# Tuning a nanobody against a Methanobrevibacter DUF2283 protein

The target was a DUF2283 domain-containing protein from Methanobrevibacter, and the sequence used may be just one domain of it. The site lay mostly on β-strands, with a few loop residues, and mixed hydrophobic side chains with small polar and acidic ones.

Target sequence: MISKTFKAETDYDYDLDIYSITSCEDFDFKRSLEIEEGIILDFDINDIPISIEILDISERLNLNKKQVQSSNAHMKVKSSKDILEVCITFYVKIQEREISETIDSKIVNSYNIPEMEYITV

Starting nanobody (VHH): QVQLVESGGGSVQAGGSLRLSCVASGDIFSIFNMGWFRQAPGKEREGVAALFGPFGRTYYADSVKGRFTVSLDNAKNTVYLQMNSLKPEDTALYYCAATTSYRPPSLRTGYFDYWGQGTQVTVSA

Modelled complex:
């Protein structure tokens, strides 16, 4: 299993309630896959993951929007022969403590995406 | 360079409908995302709806979900905002905007490079 690590930016659009994690690398967008309702993974022309968008994130995490806005997150995308899996870990500040929440999602890898592991930092 | 021209604004009673148009010209093949924004008197400009990327995914602010619909006519280089079930709080100057670089979906004004002059929508009680 080849593993690659990317520097990424997190972004929260307060009005849309969309949380994004986007690679800081140069890339040429190719396509998007909705891996689960409201979770969208974007790929470049080489089928390398470049961004994820998570819709309705505050509802999904059972947090208010200010808590989401102050959160940080990272993403791991694991592509195998059969499964494309995404794991997003959120670090949420609640007053004096930091807690973590995880979103996992999988789809059948019918898209011939190469076997790799991609980790954002 | 991209130029955007909005039209279709007007006055309607609450519950009514309007369709706004935004015609793009210039370097239109460089456009990646488009969006609709609005600004009521004395308020900050706020995002309404977005059209993300060449595959046409659409996103909506919570205040307009289920009432407004964005669509694209590639043959006319025109983006539409169909506004149904209008409310007095929808009264604003509506702007079309575009960006020429990849961005994740956003309704932040700073993510958009090009702006139209706006078209006025007034909804009376």
């Amino acid at each position: 299993m080849i593993s690659k690590t990317f520097k990424a930016e997190t972004d929260y659009d307060y009005d849309l309630d969309i949380y994004s994690i986007t690679s800081c690398e140069d890339f040429d967008f190719k396509r998007s896959l909705e891996i689960e309702e409201g979770i969208i993974l974007d790929f470049d022309i080489n089928d390398i993951p470049i961004s994820i968008e998570i819709l309705d994130i505050s509802e999904r995490l059972n947090l208010n929007k200010k808590q989401v806005q102050s959160s940080n997150a990272h993403m791991k995308v694991k592509s195998s022969k059969d499964i494309l899996e995404v794991c997003i870990t959120f670090y949420v500040k609640i007053q004096e403590r930091e807690i973590s929440e995880t979103i996992d999602s999988k789809i059948v890898n019918s898209y011939n995406i190469p076997e790799m592991e991609y980790i954002t930092v | 360079q991209v130029q955007l021209v909005e039209s279709g604004g007007g006055s309607v009673q609450a519950g009514g409908s309007l369709r706004l148009s935004c015609v793009a010209s210039g370097d239109i093949f460089s456009i990646f995302n488009m969006g609709w924004f609005r600004q009521a008197p004395g308020k900050e400009r706020e995002g309404v709806a977005a059209l993300f990327g060449p595959f046409g995914r659409t996103y909506y602010a919570d205040s307009v979900k289920g009432r407004f619909t964005v669509s694209l006519d590639n043959a006319k280089n025109t983006v539409y905002l169909q506004m149904n079930s209008l409310k007095p709080e929808d009264t604003a100057l509506y702007y079309c905007a575009a960006t020429t670089s990849y961005r994740p979906p956003s309704l932040r004004t700073g993510y958009f490079d090009y702006w139209g002059q706006g078209t006025q929508v007034t909804v009376s009680a």

Computation, not experiment, supplied the structures and decided whether each change strengthened binding, weakened it or left it alone. Each variant was made from, and compared with, the best design at that point, called the reference. Numbering is sequential along each chain and follows no antibody scheme.

## CDR2 near target D42

F52Y left predicted affinity about the same. Binder F52 had no consistent contact with the target, whereas the tyrosine formed a hydrogen bond to target D42, and binder R108 gained a salt bridge to target D13. A new polar contact may only repay the cost of stripping water from its partners. The change was not kept.

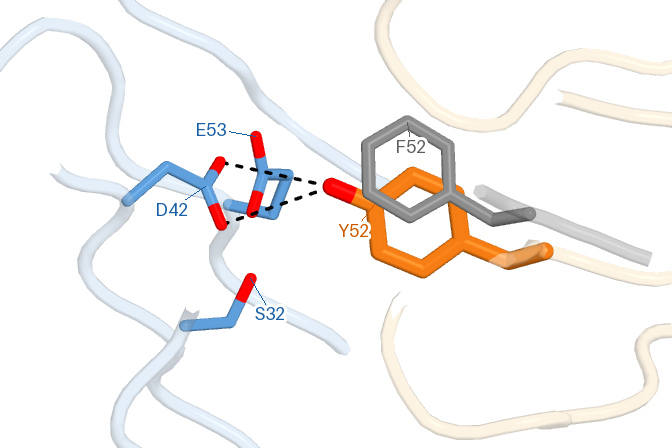
F52Y, with the old side chain in gray, the new one in orange and target S32, D42 and E53 in blue. In every panel, a dashed line is a polar contact in that particular model; some don't hold up in repeat predictions, and the text doesn't count them.

## CDR3 at the acidic strand and the aromatic patch

The R108P variant was predicted to bind more weakly. Binder R108 had made a salt bridge with target D11 and a hydrogen bond to the backbone of target Y12. Proline can supply neither and also restricts the loop's backbone. Either effect could have mattered, but the variant could not be placed reliably on the target.

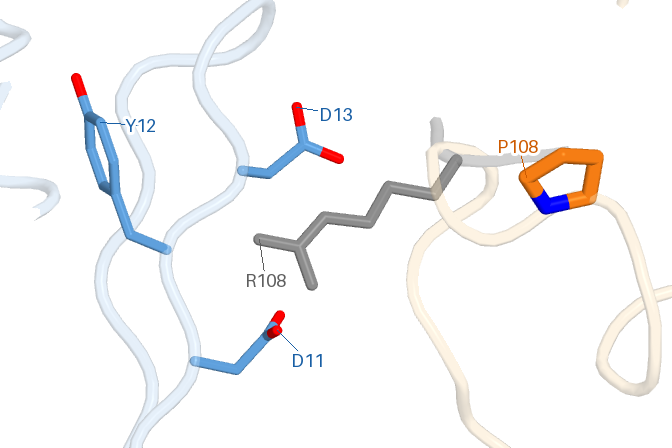
R108P laid onto the earlier design's pose, beside target D11, Y12 and D13.

Y102A was expected to reduce affinity. Binder Y102 had rested against target F27, F29 and S51 while hydrogen bonding to D42 and S51. No dependable arrangement emerged for the alanine variant, but a lone methyl group presumably left most of that patch uncovered.

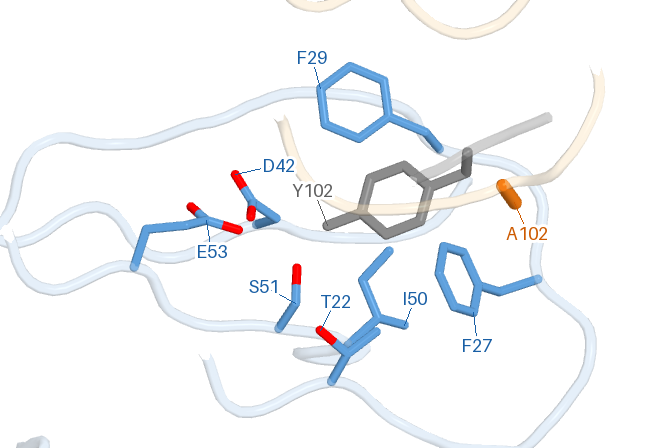
Y102A among target residues including F27, F29, D42 and S51.

With Y102M, predicted affinity decreased. The binding mode was again uncertain, so there were no new contacts to interpret. Methionine is sizeable and hydrophobic, which suggested that a flexible, greasy chain could not stand in for a flat ring beside target F27 and F29.

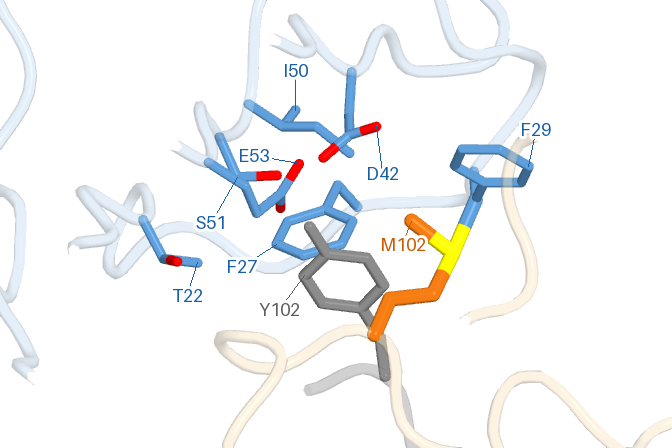
Y102M, with target F27, F29, D42, S51 and their neighbours.

S106K was predicted to weaken binding. Binder S106 had formed a hydrogen bond to target D13, and a lysine might seem a natural partner for that aspartate. The modelled complex was too uncertain to show where the lysine went, but its long side chain may have been a poor fit for a spot occupied by serine.

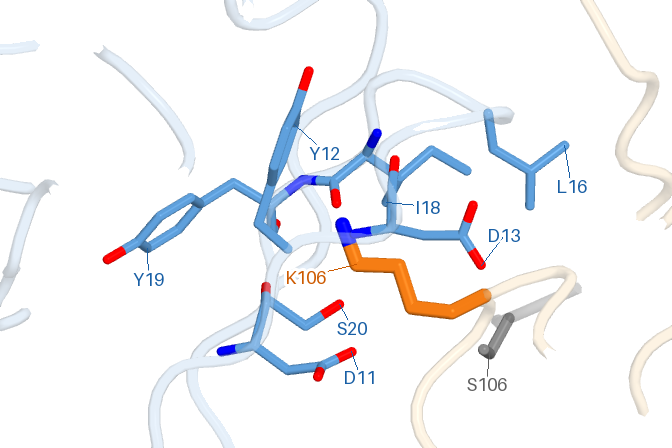
S106K laid onto the earlier design's pose, near target D11, D13, I18 and S20.

The Y102F variant was predicted to bind more tightly and became the reference. The ring stayed against target F27, F29 and S51 and now also leaned on D42, while the hydrogen bonds to D42 and S51 disappeared. Binder R108 gained packing and a salt bridge with target D13 but lost its hydrogen bond to the Y12 backbone. The salt bridge from binder D62 to target K65 was also lost. The ring was probably what this patch needed, and the hydroxyl may have cost more to bury than its hydrogen bonds returned.

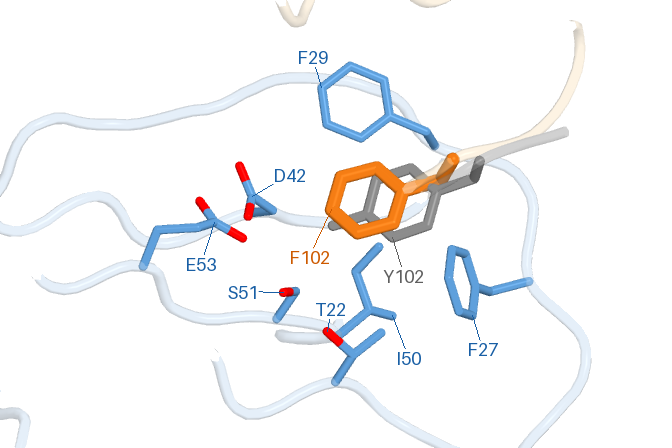
Y102F, surrounded by target residues including F27, F29, D42 and S51.

## The hydrophobic patch around target I18

Y59F increased predicted affinity and was carried forward with Y102F. Both the old and new rings lay against target L16, I18 and L55, aliphatic side chains that offer a hydroxyl no partner, so the less polar ring plausibly suited them better. Elsewhere, binder P105 gained contact with target I18 and binder Y111 settled against target D11, while binder F55 lost touch with target L33.

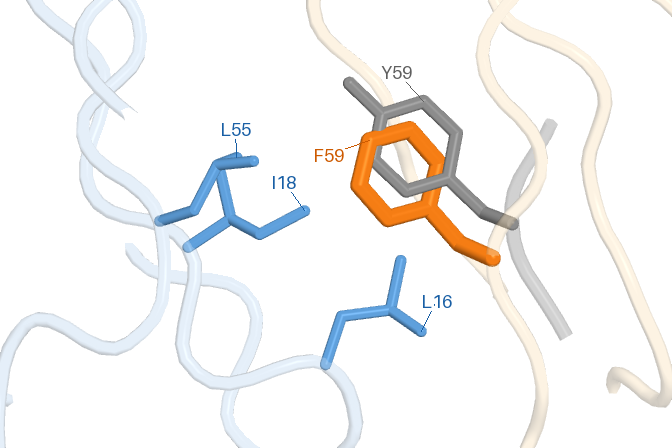
Y59F beside target L16, I18 and L55.

The P104L variant was predicted to bind far more weakly. Binder P104 had touched target S20, whereas the leucine reached target I18, I40, E53 and L55. Binder F55 regained target L33, but binder P105 lost target I18 and E53, and binder P54 lost target F29. The leucine seemed to take over its neighbour's place, and removing a proline may also have loosened CDR3. A residue can gain contacts at the expense of the interface around it.

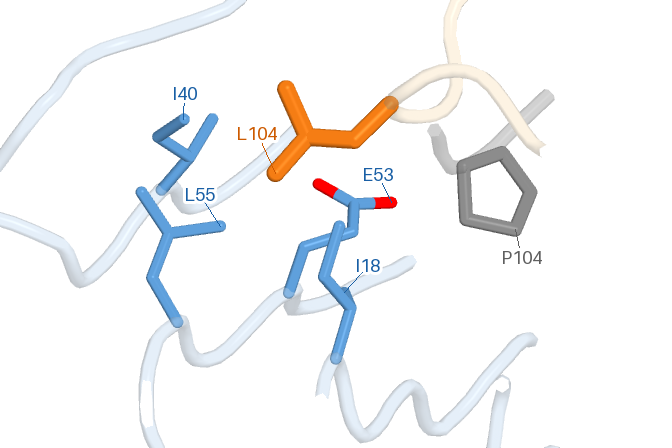
P104L, with the old binder laid onto the new pose and target I18, I40, E53 and L55 drawn.

## Charge at target D11 and D13

R108E was expected to reduce affinity. The binder's arginine had formed salt bridges with target D11 and D13, and the glutamate put a negative charge close to those same carboxylates. Trading attraction for repulsion was the likely cause. Binder Y111 also stopped packing against target D11, while binder F55 picked up target L33.

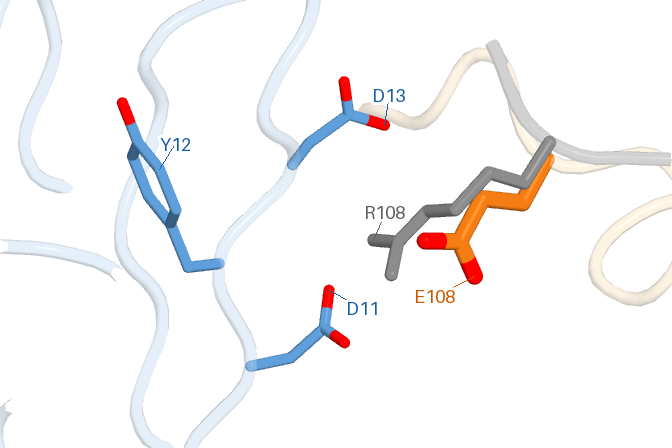
R108E next to target D11, Y12 and D13.

## The hydrophobic side chains of CDR2

Predicted affinity decreased with F59L. The binder's phenylalanine had spanned target L16, I18 and L55, but leucine reached only L16 and I18, and binder Y111 lost its packing against target D11. Hydrophobic character apparently was not enough without the reach of the ring.

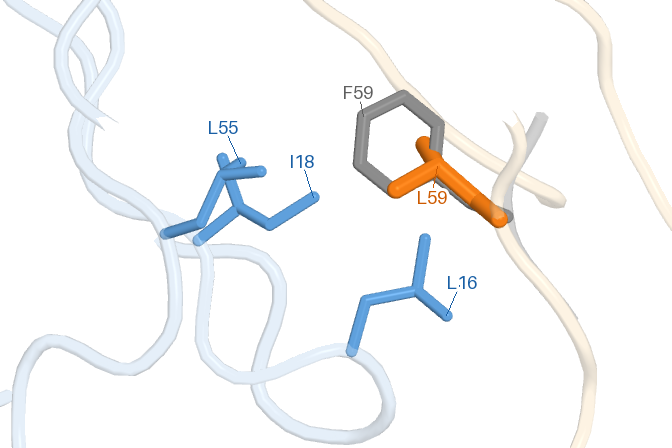
F59L with target L16, I18 and L55.

The F59I variant was predicted to bind more weakly too. Isoleucine kept target L16 but gave up I18 and L55. It branches close to the backbone and, like leucine, probably could not spread across the whole patch.

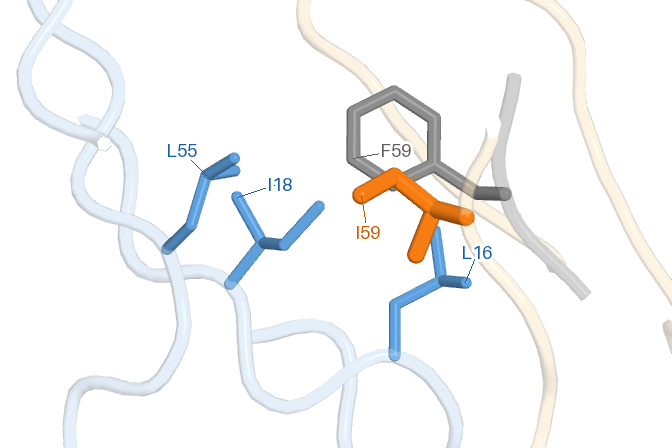
F59I alongside target L16, I18 and L55.

F55L was expected to enhance affinity, and it joined Y102F and Y59F in the reference. Binder F55 had lain against target S32, E34 and I40, and the leucine retained S32 and I40. Binder F52 now met target I40 and binder P104 met target E53, while packing was lost between binder R57 and target L55 and between binder Y111 and target D11. The smaller side chain may have let nearby residues settle closer, and the ring's contact with acidic E34 may have been worth little.

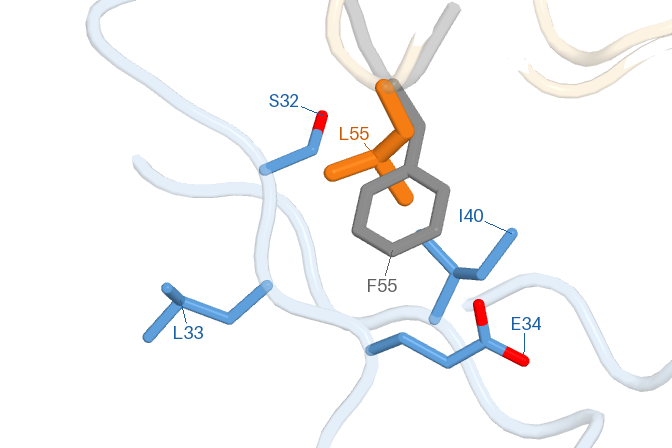
F55L near target S32, L33, E34 and I40.

## CDR3 along the target's strands

When P104L was tried on this reference, predicted affinity decreased sharply. The proline's contacts with target S20 and E53 gave way to leucine contacts with I18, I40, E53 and L55. Binder P105 again lost target I18, binder F102 lost target T22, and binder F52 switched from target I40 to S32. Binder R57 regained target L55. A large penalty in both backgrounds supported the idea that this proline helped seat the surrounding residues.

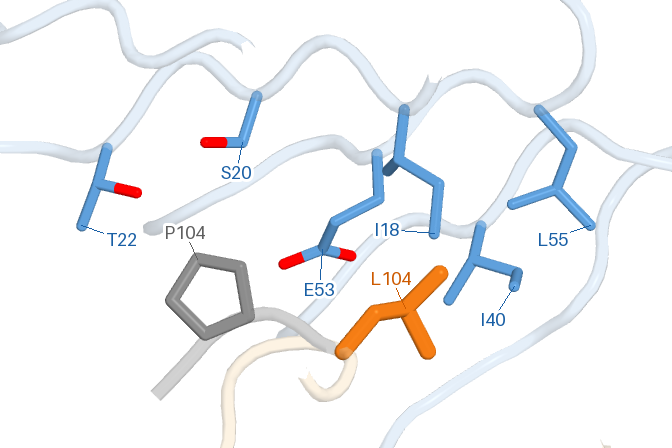
P104L amid target I18, S20, T22, I40, E53 and L55.

The R108K variant was predicted to bind about as tightly as the reference, so arginine stayed. Lysine preserved the salt bridge to target D11 and the hydrogen bond to the Y12 backbone, which was present again in this reference, but it did not engage D13. Binder F52 moved from target I40 to S32. Together with the proline and glutamate results, this suggested that a positive charge near D11 mattered more than arginine's additional hold on D13.

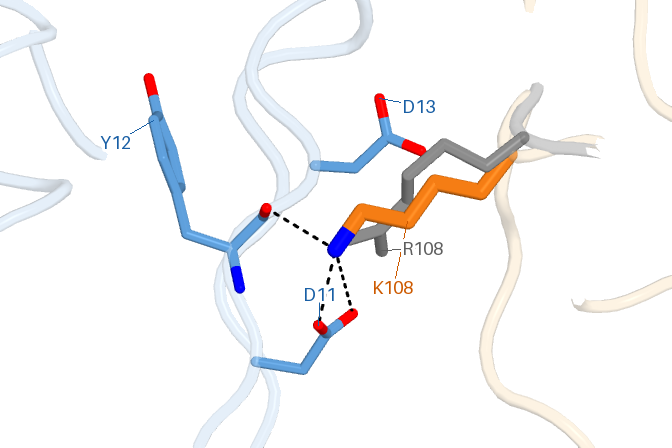
R108K beside target D11, Y12 and D13.

## CDR2 near target E34

R57Y made little difference to predicted affinity and was not carried forward. Binder R57 had formed a salt bridge with target E34, whereas the tyrosine hydrogen bonded to E34 and lay against both E34 and I40. The new contacts may have roughly compensated for the lost charge pair.

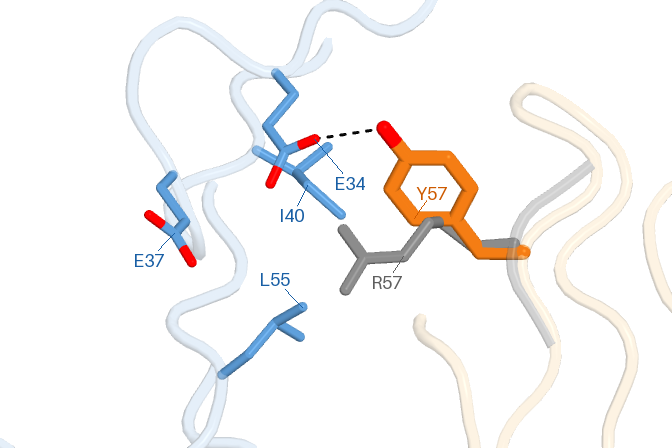
R57Y with target E34, E37, I40 and L55.

## Side-chain size and shape in CDR3

S106Y was expected to reduce affinity greatly. The serine's hydrogen bond to target D13 was replaced by hydrogen bonds to target S20 and the D11 backbone, with the ring pressed against D11, D13 and I18. Meanwhile, binder F102 lost target T22 and I50, and binder F52 lost target I40. Accommodating the ring probably disturbed the fit elsewhere. Like the lysine result, this pointed to a need for a small partner for D13.

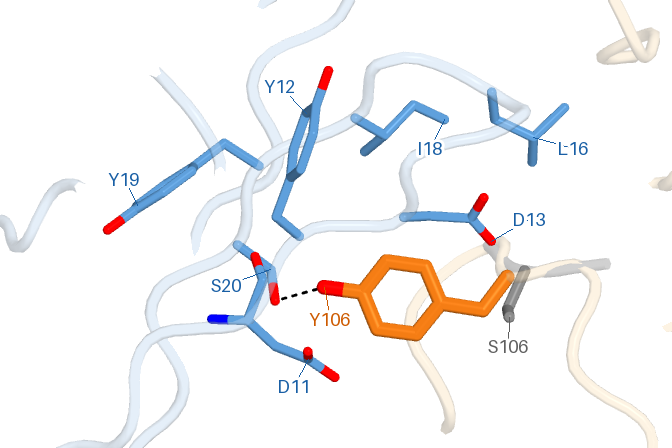
S106Y among target residues including D11, D13, I18 and S20.

With F102L, the nanobody was predicted to bind more weakly. Binder F102 had contacted target T22, F27, F29, D42, I50 and S51, and leucine fell short of T22 and S51. Binder P104 also lost target E53, and binder R108 lost its hydrogen bond to the backbone of target Y12. As with alanine and methionine, the likely shortcoming was the lack of a broad aromatic face.

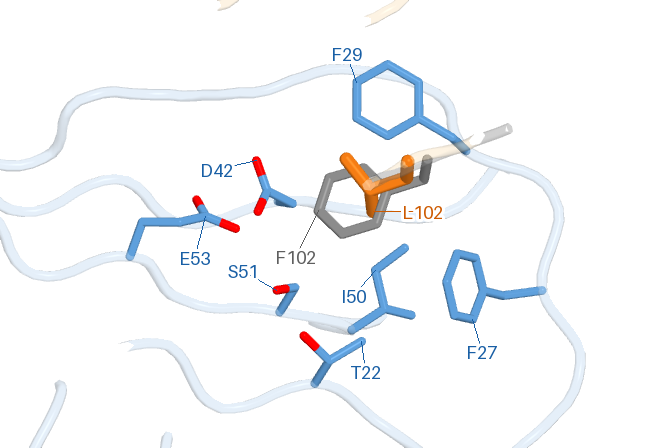
F102L with target T22, F27, F29, D42, I50, S51 and E53.

## The interface as a whole

The best design combined F55L+Y59F+Y102F and was predicted to bind far more tightly than the starting nanobody, with a confidently modelled interface.

Final sequence: QVQLVESGGGSVQAGGSLRLSCVASGDIFSIFNMGWFRQAPGKEREGVAALFGPLGRTFYADSVKGRFTVSLDNAKNTVYLQMNSLKPEDTALYYCAATTSFRPPSLRTGYFDYWGQGTQVTVSA

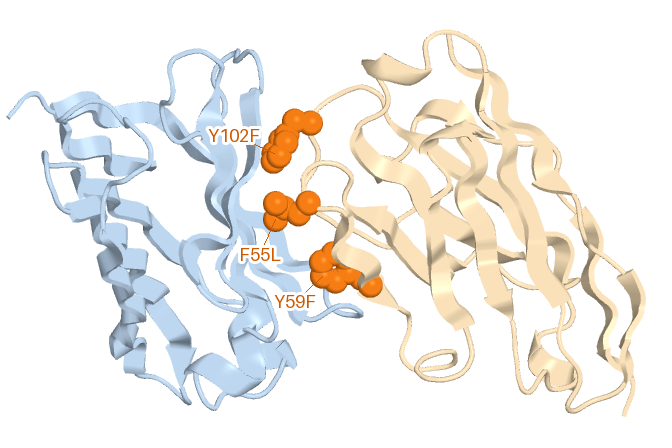
The whole final complex, with the target in pale blue, the binder in pale orange and the side chains that differ from the start as orange spheres.

The predictions favored a phenylalanine on each of two hydrophobic patches: binder F102 against target F27, F29 and their neighbours, and binder F59 across target L16, I18 and L55. At both positions it did better than tyrosine and the aliphatic residues tried. At binder position 55, beside target S32 and I40, leucine was preferred to phenylalanine.

In the rest of CDR3, the predictions favored proline at 104, a small hydrogen-bonding serine at 106 facing target D13, and a positive charge at 108 near target D11, with arginine and lysine about equal. Binder positions 52 and 57 each accepted tyrosine with no clear change in predicted affinity.

The changes to avoid, by these predictions, were removing the ring at binder position 59 or 102, putting proline or a negative charge at 108, and above all adding bulk at 104 or 106, where extra local contacts came with lost packing elsewhere in the interface.